Q: The target is a DUF1828 domain-containing protein from Pasteurellaceae: MICSTVLSNLGYECHSIADDLILINTPFTFEDGSVIQAYIEQVGENRFTVTDDAQTLWEMNGRGINLTTNRINHIKSTLKRYGLNLNDRAEINTTTSGEMLSHNLQRIIQAAIITDTLAMDWYNNVPIDKFEMTVKSDFRHHQFSQHIGFDVKKSGLSGHQITIPILLTGGERHTKQIFTTSVKAKGSWSSAYGVLGKIMDLTNPTAQINDESYVVIDDKAVGDQLNKLILLFNQSPAKILPYDKKDIWIEKLAA

The starting binder is a nanobody: QVQLQESGGGLVQPGGSLRLSCAASGFDLIRHRMYWVRQAPEKGLEWVSTISWFGEITYYKDSVKGRFTVSRDNAKNTLYLQMNSLKPEDAAQYYCAKPGYLDFETGKLYFSRGQGTQVTVSS

The predicted pose of the binder on its target:
């Protein structure tokens, strides 16, 4: 008596979407409380596809996950231990017989939970600087005689650790430190002041030779305030690189 | 040929309403979770809303929650976005979308989307 009552109250809901397709609302949730769903599609007489319809990865994407090649490979390797695939539509799925439907439904649910848990440390609460990523991409795809370092840490004169987005070494006599800033016409200038402070902390006023500092500015985004941004950095040893002129100055840096 | 065609955009005053439509062809909407996304000038693509296969579960960006309602009519293969109490910050090109592909080399997820429809909010 109590066994059938327990089983009937587990909270699974089954909905026919089409003759060959059902939706299962499961009683399980992701960490954010959203319901884990699964779909079962009949693809032959005794052949079924069980899928999460990309819910797992797409929900993570909506929450701001930072996925990389290594993290995707980690997910794929984990899913493979459950007999599940991750395809190029971000679907977690498997094909199974009717006899194994319940088993593979449970594996899809387990996989969703495990993937969500595995990725908990992969969220970035600080927005990714899209302009900096754009500039880094341009440097990655350009031919340089120098060695390129990305996100290189140096100690400033103050003793603070400073992260340099792009560092060119091993070419001419001077190392080139390339920073980026994007200031919207009506936006905060905190990025620009932060970059200025970093450049000043990396510049020894008593040294005979200092590394060369450059600031790539998002000159289209700043609009009417461009002259103020130029004046700001003209008070520093940094050279200003307008992004709109990228094709000119990137060749010059590569020389 | 998978195609998505957005319509229903236009000029509206602040506080006004618009209803966007998205006609799908080359695939059945009922087999896909669907999205509304938008792009303002010189900004990246911004997620707005998600709807499950039957419309039984919907999600919204916090800034539009309570003002926007996503719905679907699977018999007409059409997705809708009802936008009420429109604000100037809602002005953007609006797209309906489905998951396009996962780039295994970068880990990035890309939407498959249409050409979009423009929403302009001005007094």
């Amino acid at each position: 008596m109590i066994c059938s009552t327990v089983l009937s109250n587990l909270g699974y809901e089954c909905h026919s979407i089409a003759d060959d397709l059902i939706l299962i609302n499961t009683p399980f949730t992701f960490e954010d409380g959203s319901v884990i769903q699964a779909y079962i599609e009949q693809v032959g007489e005794n052949r079924f596809t069980v899928t999460d319809d990309a819910q797992t990865l797409w929900e993570m994407n909506g929450r701001g996950i930072n996925l990389t090649t290594n993290r995707i490979n980690h997910i794929k390797s984990t899913l493979k231990r459950y007999g599940l695939n991750l395809n190029d539509r971000a679907e977690i799925n498997t094909t199974t017989s009717g006899e194994m439907l319940s088993h593979n439904l449970q594996r899809i649910i387990q996989a969703a939970i495990i993937t969500d848990t595995l990725a908990m440390d992969w969220y970035n609460n600080v927005p990714i600087d899209k302009f900096e990523m754009t500039v880094k991409s341009d440097f990655r795809h350009h031919q340089f005689s120098q060695h390129i370092g990305f996100d290189v840490k140096k100690s400033g004169l103050s003793g603070h650790q400073i992260t340099i987005p792009i560092l060119l070494t091993g070419g001419e006599r001077h190392t080139k430190q390339i920073f980026t800033t994007s200031v919207k016409a009506k936006g905060s200038w905190s990025s620009a002041y932060g970059v200025l402070g970093k450049i000043m902390d990396l510049t020894n006023p008593t040294a005979q030779i200092n590394d060369e500092s450059y600031v790539v500015i998002d000159d289209k985004a700043v609009g009417d305030q461009l002259n103020k941004l130029i004046l700001l950095f003209n008070q520093s040893p940094a050279k200003i690189l307008p992004y709109d002129k990228k094709d000119i100055w990137i060749e010059k840096l590569a020389a | 040929q998978v195609q998505l065609q957005e319509s229903g955009g236009g000029l509206v005053q602040p506080g006004g309403s618009l209803r966007l439509s998205c006609a799908a062809s080359g695939f059945d909407l009922i087999r896909h979770r669907m999205y509304w996304v938008r792009q303002a000038p010189e900004k990246g693509l911004e997620w707005v809303s998600t709807i499950s296969w039957f419309g039984e579960i919907t999600y919204y960006k916090d800034s539009v929650k309570g003002r926007f309602t996503v719905s679907r009519d699977n018999a007409k293969n059409t997705l809708y976005l009802q936008m009420n109490s429109l604000k100037p910050e809602d002005a953007a090109q609006y797209y309906c979308a489905k998951p396009g592909y996962l780039d295994f080399e970068t880990g990035k997820l890309y939407f498959s989307r249409g050409q979009g429809t423009q929403v302009t909010v001005s007094s």

Where do they meet?

A: The nanobody's CDR1 and CDR2 loops cover target strands bearing Ile17, Leu23 and Tyr39, while CDR3 lies against the target's helical Trp58 and a patch around Ile72, Leu86 and Asp88. Numbering is sequential along each chain, without an antibody scheme. All structures and binding effects here are computed, and none has been tested experimentally.

Q: Binder Glu56 only grazes target Leu23 and Asn25. Is binding gained or reduced with glutamate 56 to arginine?

A: Reduced, in the prediction, so the starting design remains the reference for comparison. The mutant has no reliable pose, leaving the cost of reversing this charge unexplained.

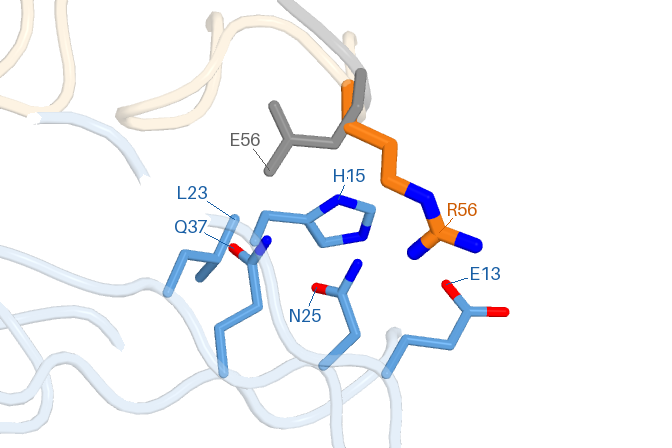
Glutamate 56 to arginine is overlaid on the reference pose, with the old side chain gray, the new one orange, and target residues including Leu23 and Asn25 blue. The close-ups each come from a single predicted structure, whose polar contacts are dashed; some don't hold up in repeat predictions, and the text doesn't count them.

Q: Binder Arg33 hydrogen-bonds to target Gln37 and Asp53 and rests against Gln55, while binder Gly100 skims Asp88 and Arg89. Characterise the effect of arginine 33 to glycine with glycine 100 to aspartate.

A: Unfavourable: predicted binding suffers. No dependable pose emerges, and the two substitutions' effects cannot be separated here.

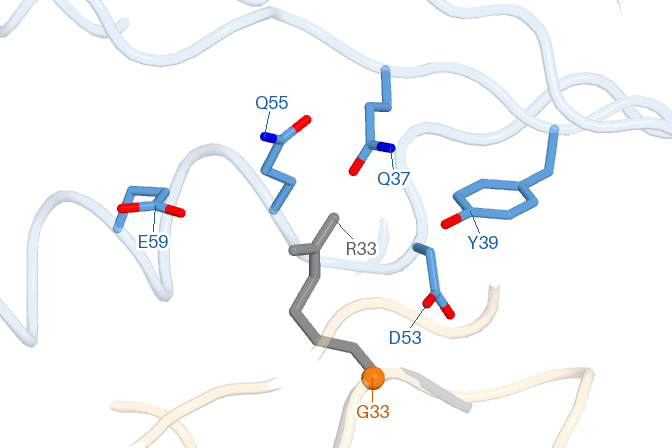
Arginine 33 to glycine is overlaid on the reference pose near target Gln37, Asp53 and Gln55.

Q: Binder Trp53 touches target Ile17 and Leu21 and hydrogen-bonds to Tyr39 and Asp53. Is tryptophan 53 to asparagine worth synthesizing for tighter binding?

A: Yes, likely worth it: predicted binding improves greatly, and this becomes the reference. Asn53 keeps the Tyr39 bond and contacts Ile17 and Leu23. Binder Arg33 switches from Gln37 to Tyr39, while binder Arg31 loses its Glu41 salt bridge. Removing the broad indole may let the loops settle better against the strands.

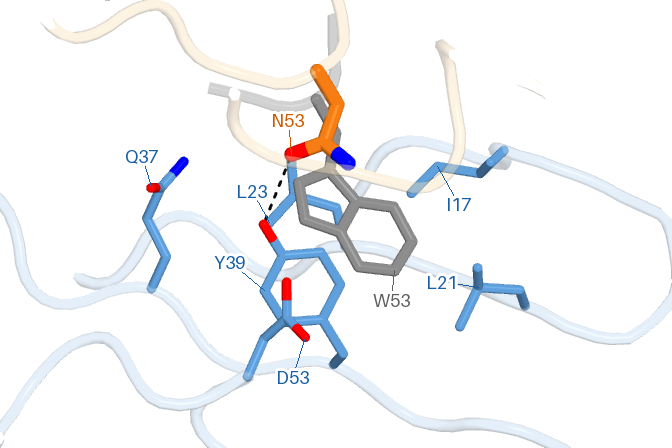
Tryptophan 53 to asparagine is shown with target Ile17, Leu23 and Tyr39.

Q: Binder Arg33 now bonds to target Tyr39 and the Asp53 backbone, and still meets Gln55. Does binding survive arginine 33 to glycine alone?

A: No, it weakens sharply in the model. Glycine hardly reaches Tyr39 or Asp53, and nonpolar contacts with target Leu23 and Leu57 also go, suggesting that arginine steadies the wider interface.

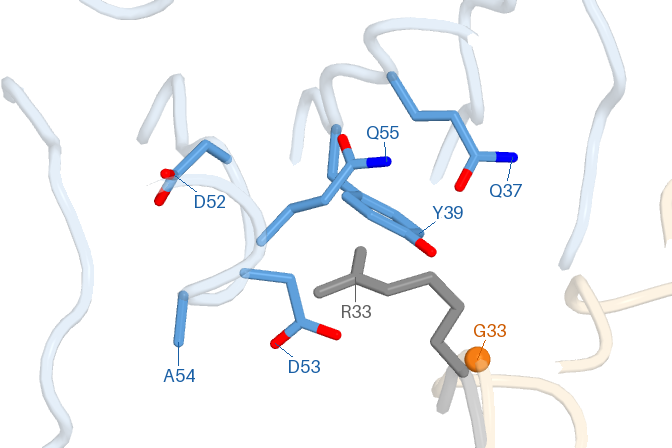
Arginine 33 to glycine is shown with target Tyr39, Asp53 and Gln55.

Q: In CDR3, Pro99 sits against target Ala54 and Trp58. Is binding gained or reduced with proline 99 to phenylalanine?

A: Predicted binding is reduced. Phenylalanine keeps both partners, while binder Phe54 loses target Leu23 and binder Arg33 regains Gln37. The large ring may shift how the nanobody sits.

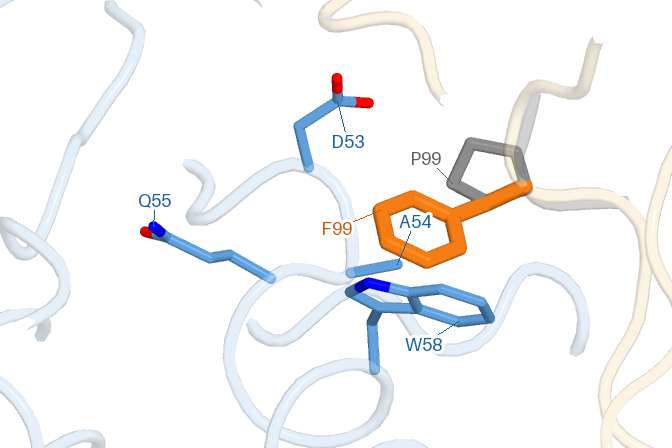
Proline 99 to phenylalanine appears beside target Ala54 and Trp58.

Q: Binder Phe111 also leans on target Trp58. What is the effect of phenylalanine 111 to tryptophan?

A: Favourable: modelled binding improves, making this the reference. The partner is still Trp58, so the gain may come from a broader aromatic face against it.

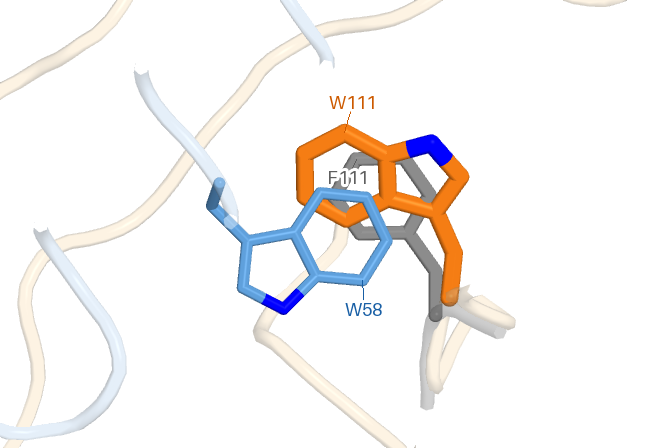
Phenylalanine 111 to tryptophan appears beside target Trp58.

Q: Binder Arg33 still engages target Tyr39, Asp53 and Gln55. Is arginine 33 to tyrosine worth making?

A: No, it is expected to bind far worse. The mutant cannot be placed with confidence, but a rigid, neutral ring is plausibly a poor replacement for a flexible, charged hydrogen-bond donor.

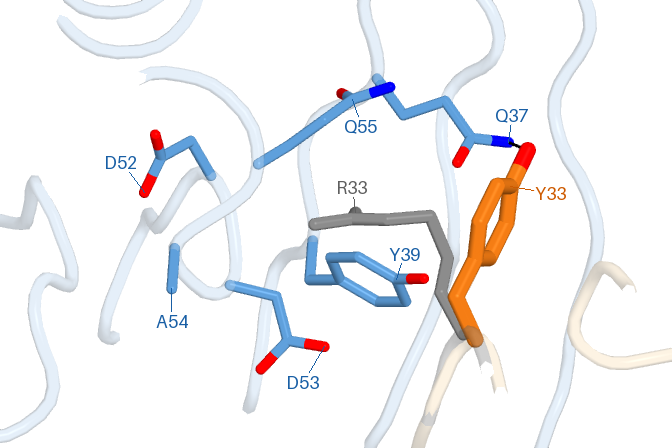
Arginine 33 to tyrosine is drawn with target Tyr39, Asp53 and Gln55.

Q: Binder Asn53 contacts target Ile17, Leu23 and Tyr39, and binder Ile57 touches Val35. Does binding survive asparagine 53 to glutamine plus isoleucine 57 to tyrosine?

A: Yes, and it is predicted to improve, so both enter the reference. Gln53 hydrogen-bonds to Gln37 and Tyr39, and Tyr57 spans Asn25 and Val35. Framework Trp47 meets target Gly62, though binder Arg31 loses its Asp20 salt bridge. Longer reach may help at either position, but neither substitution can be credited alone.

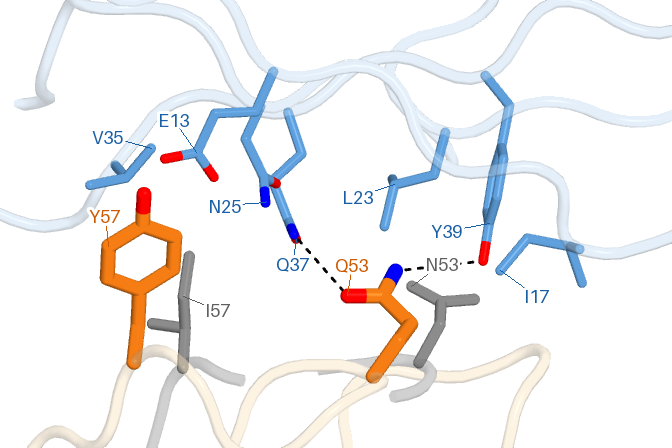
Asparagine 53 to glutamine and isoleucine 57 to tyrosine are shown with target Asn25, Val35, Gln37 and Tyr39.

Q: Binder Leu102 nestles among target Ile72, Leu86 and Ala90, with a backbone-to-backbone hydrogen bond to Asp88. Is binding gained or reduced with leucine 102 to tryptophan?

A: Greatly reduced, by the prediction. Tryptophan also reaches target Leu57 and Arg89, but the backbone bond disappears and binder Phe104 loses Ile72, Leu86 and Asn87. The indole probably overfills the space and displaces its neighbour.

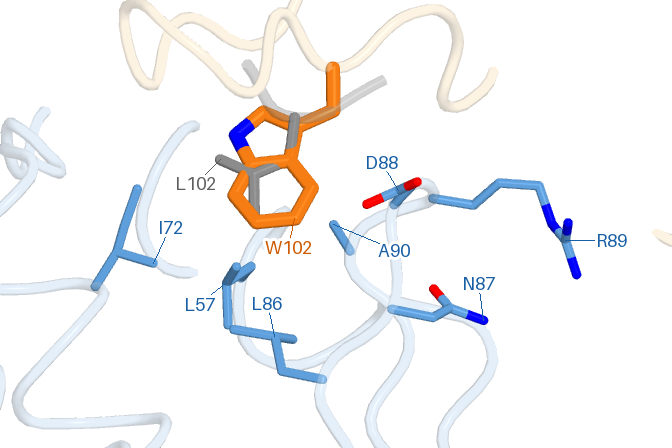
Leucine 102 to tryptophan is drawn among target Ile72, Leu86, Asp88 and Ala90.

Q: Binder Glu56 now hydrogen-bonds to target Asn25. Characterise the effect of glutamate 56 to aspartate.

A: Neutral: computed binding is essentially unaltered, and the reference stays. The shorter acid loses that bond and lies near the like-charged target Glu13, suggesting that the bond contributes little.

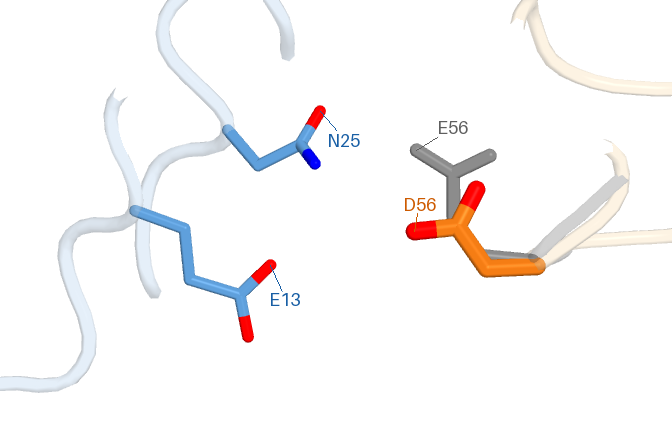
Glutamate 56 to aspartate is shown near target Glu13 and Asn25, with the reference overlaid on the mutant's pose.

Q: Binder Gln53 touches target Leu23 and bonds to Gln37 and Tyr39. Is glutamine 53 to tyrosine worth synthesizing for tighter binding?

A: Probably not; predicted binding looks unchanged, so glutamine stays. Tyrosine lies against all three and hydrogen-bonds to target Asp53. A single aromatic ring apparently fits here, trading one set of interactions for another.

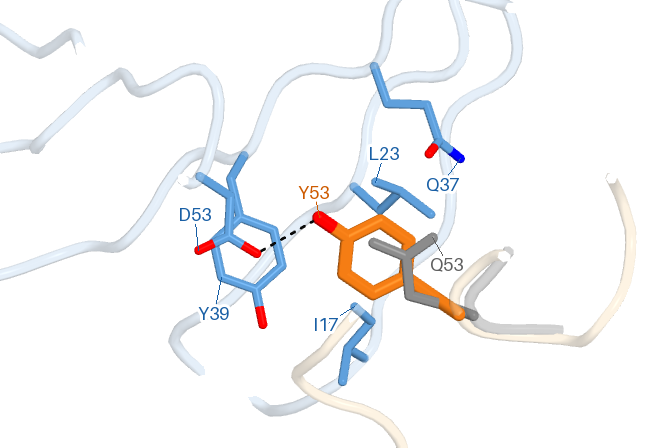
Glutamine 53 to tyrosine appears with target Leu23, Gln37, Tyr39 and Asp53.

Q: Binder Glu56 bonds to target Asn25, while binder Tyr101 just brushes Trp58, Asp88 and Arg89. Does binding survive glutamate 56 to isoleucine with tyrosine 101 to isoleucine?

A: No, modelled binding weakens. Ile56 has no lasting target contact, and Ile101 remains peripheral. Since aspartate loses the Asn25 bond without evident cost, the contacts do not explain this decline.

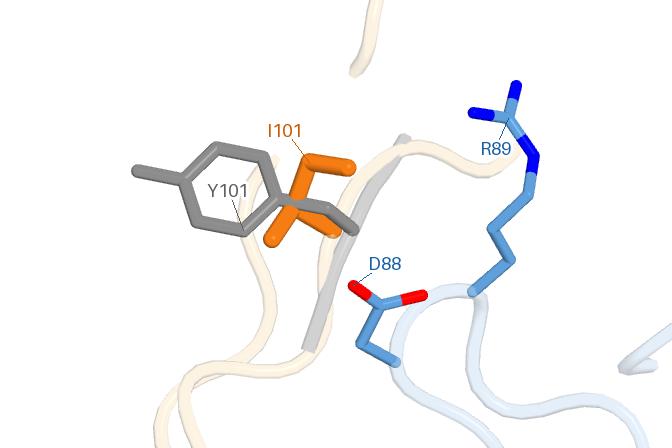
Tyrosine 101 to isoleucine is shown beside target Asp88 and Arg89.

Q: Binder Arg33 now hydrogen-bonds to target Gln37 and the Asp53 backbone, forms a salt bridge with Asp53, and touches Gln55. Is binding gained or reduced with arginine 33 to lysine?

A: Predicted binding is sharply reduced. Lysine replaces that network with a salt bridge to target Glu59. Charge alone seems insufficient without arginine's guanidinium, which donates hydrogen bonds across a broad, flat group.

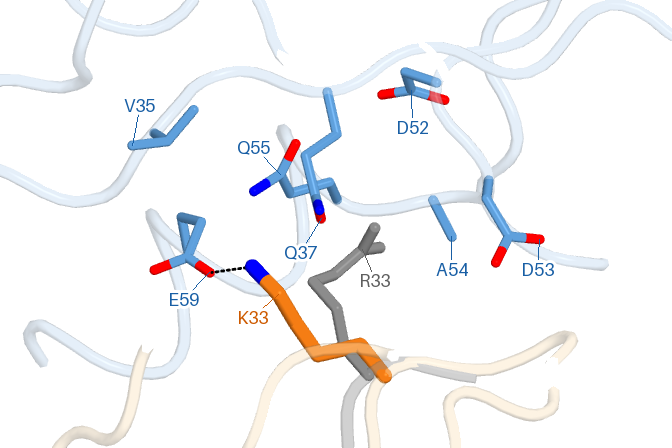
Arginine 33 to lysine is drawn with target Gln37, Asp53, Gln55 and Glu59.

Q: Binder Gln53 bonds to target Gln37 and Tyr39, and binder Pro99 touches Trp58. What is the effect of glutamine 53 to asparagine with proline 99 to glutamate?

A: Neutral: predicted binding is about the same, and neither is kept. Asn53 loses Gln37 but gains Ile17. Glu99 contacts Ala54 and Trp58, close to the target's acidic Asp53 and Glu91, while binder Arg31 recovers its Asp20 salt bridge. Gains and penalties may cancel.

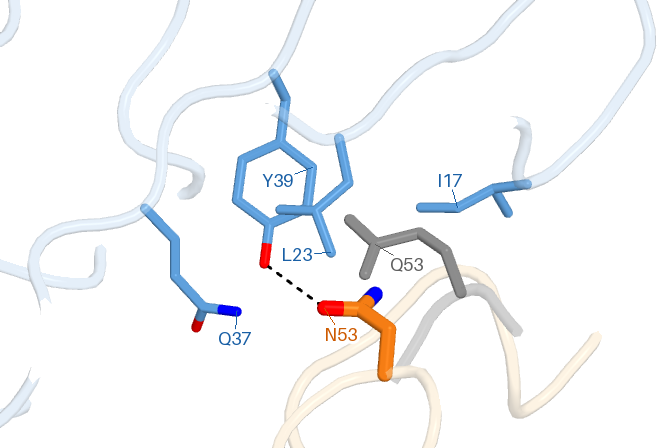
Glutamine 53 to asparagine appears with target Ile17, Leu23, Gln37 and Tyr39.

Q: Next to that same Gln53, binder Phe54 covers target His15, Ile17 and Leu23. Binder Phe104 meets Ile72, Lys76 and Leu86 through Asp88. Is a mutant combining glutamine 53 to asparagine, phenylalanine 54 to leucine and phenylalanine 104 to tryptophan worth making?

A: Yes, likely so: predicted binding improves, and it becomes the reference. Asn53 keeps the Tyr39 bond, Leu54 and Trp104 retain their predecessors' partners, and Trp104 adds a hydrogen bond to Asp88. Binder Arg31 forms salt bridges with Asp20 and Glu41, and binder Arg33 with Glu59, though the Gln37 bonds go. The new polar contacts may explain the gain, but no single substitution is isolated.

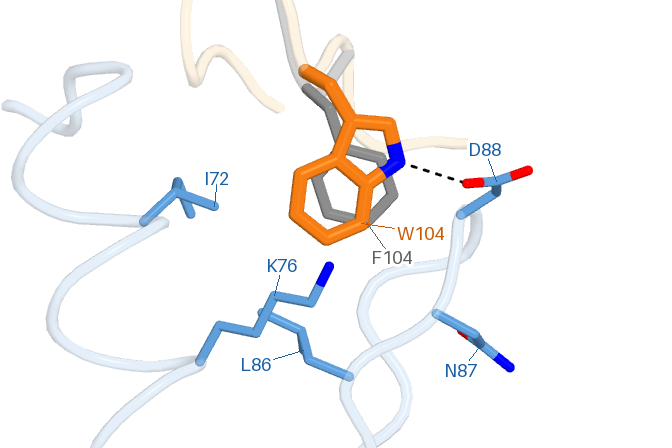
Phenylalanine 104 to tryptophan is shown among target Ile72, Lys76, Leu86 and Asp88.

Q: Which design ranks highest overall?

A: That last mutant, which differs from the start by Asn53, Leu54, Tyr57, Trp104 and Trp111. Its interface is confidently modelled, and it is predicted to bind far better than the start.

Its sequence is: QVQLQESGGGLVQPGGSLRLSCAASGFDLIRHRMYWVRQAPEKGLEWVSTISNLGEYTYYKDSVKGRFTVSRDNAKNTLYLQMNSLKPEDAAQYYCAKPGYLDWETGKLYWSRGQGTQVTVSS

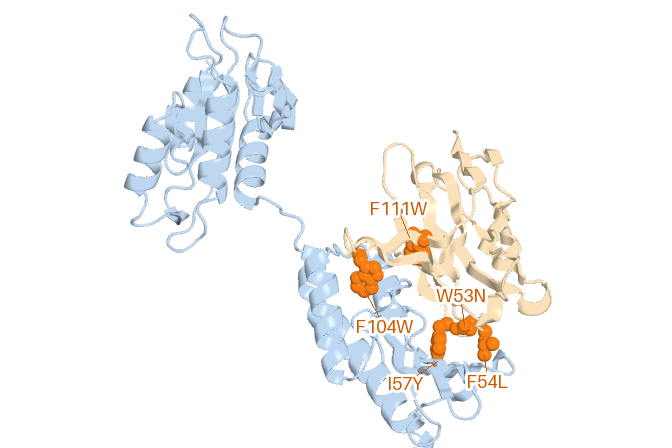
The final complex shows the target in pale blue and the binder in pale orange, with side chains that differ from the start as orange spheres.

Q: What does this target want from a binder?

A: In CDR1, the predictions favour arginine at 33, where glycine, tyrosine and even lysine are very costly. Arg31 also pairs with target acids, though it is never varied.

In CDR2, they favour a hydrogen-bonding residue at 53 facing target Tyr39: asparagine, glutamine or tyrosine rather than tryptophan. Leu54 and Tyr57 cover the strands, with support only from combined substitutions. Either acid suits 56, whereas arginine does not.

In CDR3, they favour tryptophan at 111 against target Trp58, and leucine at 102 beside an aromatic residue at 104 on the target's Ile72 and Leu86 patch. Added bulk is not welcome everywhere: the predictions argue against phenylalanine at 99 and especially tryptophan at 102.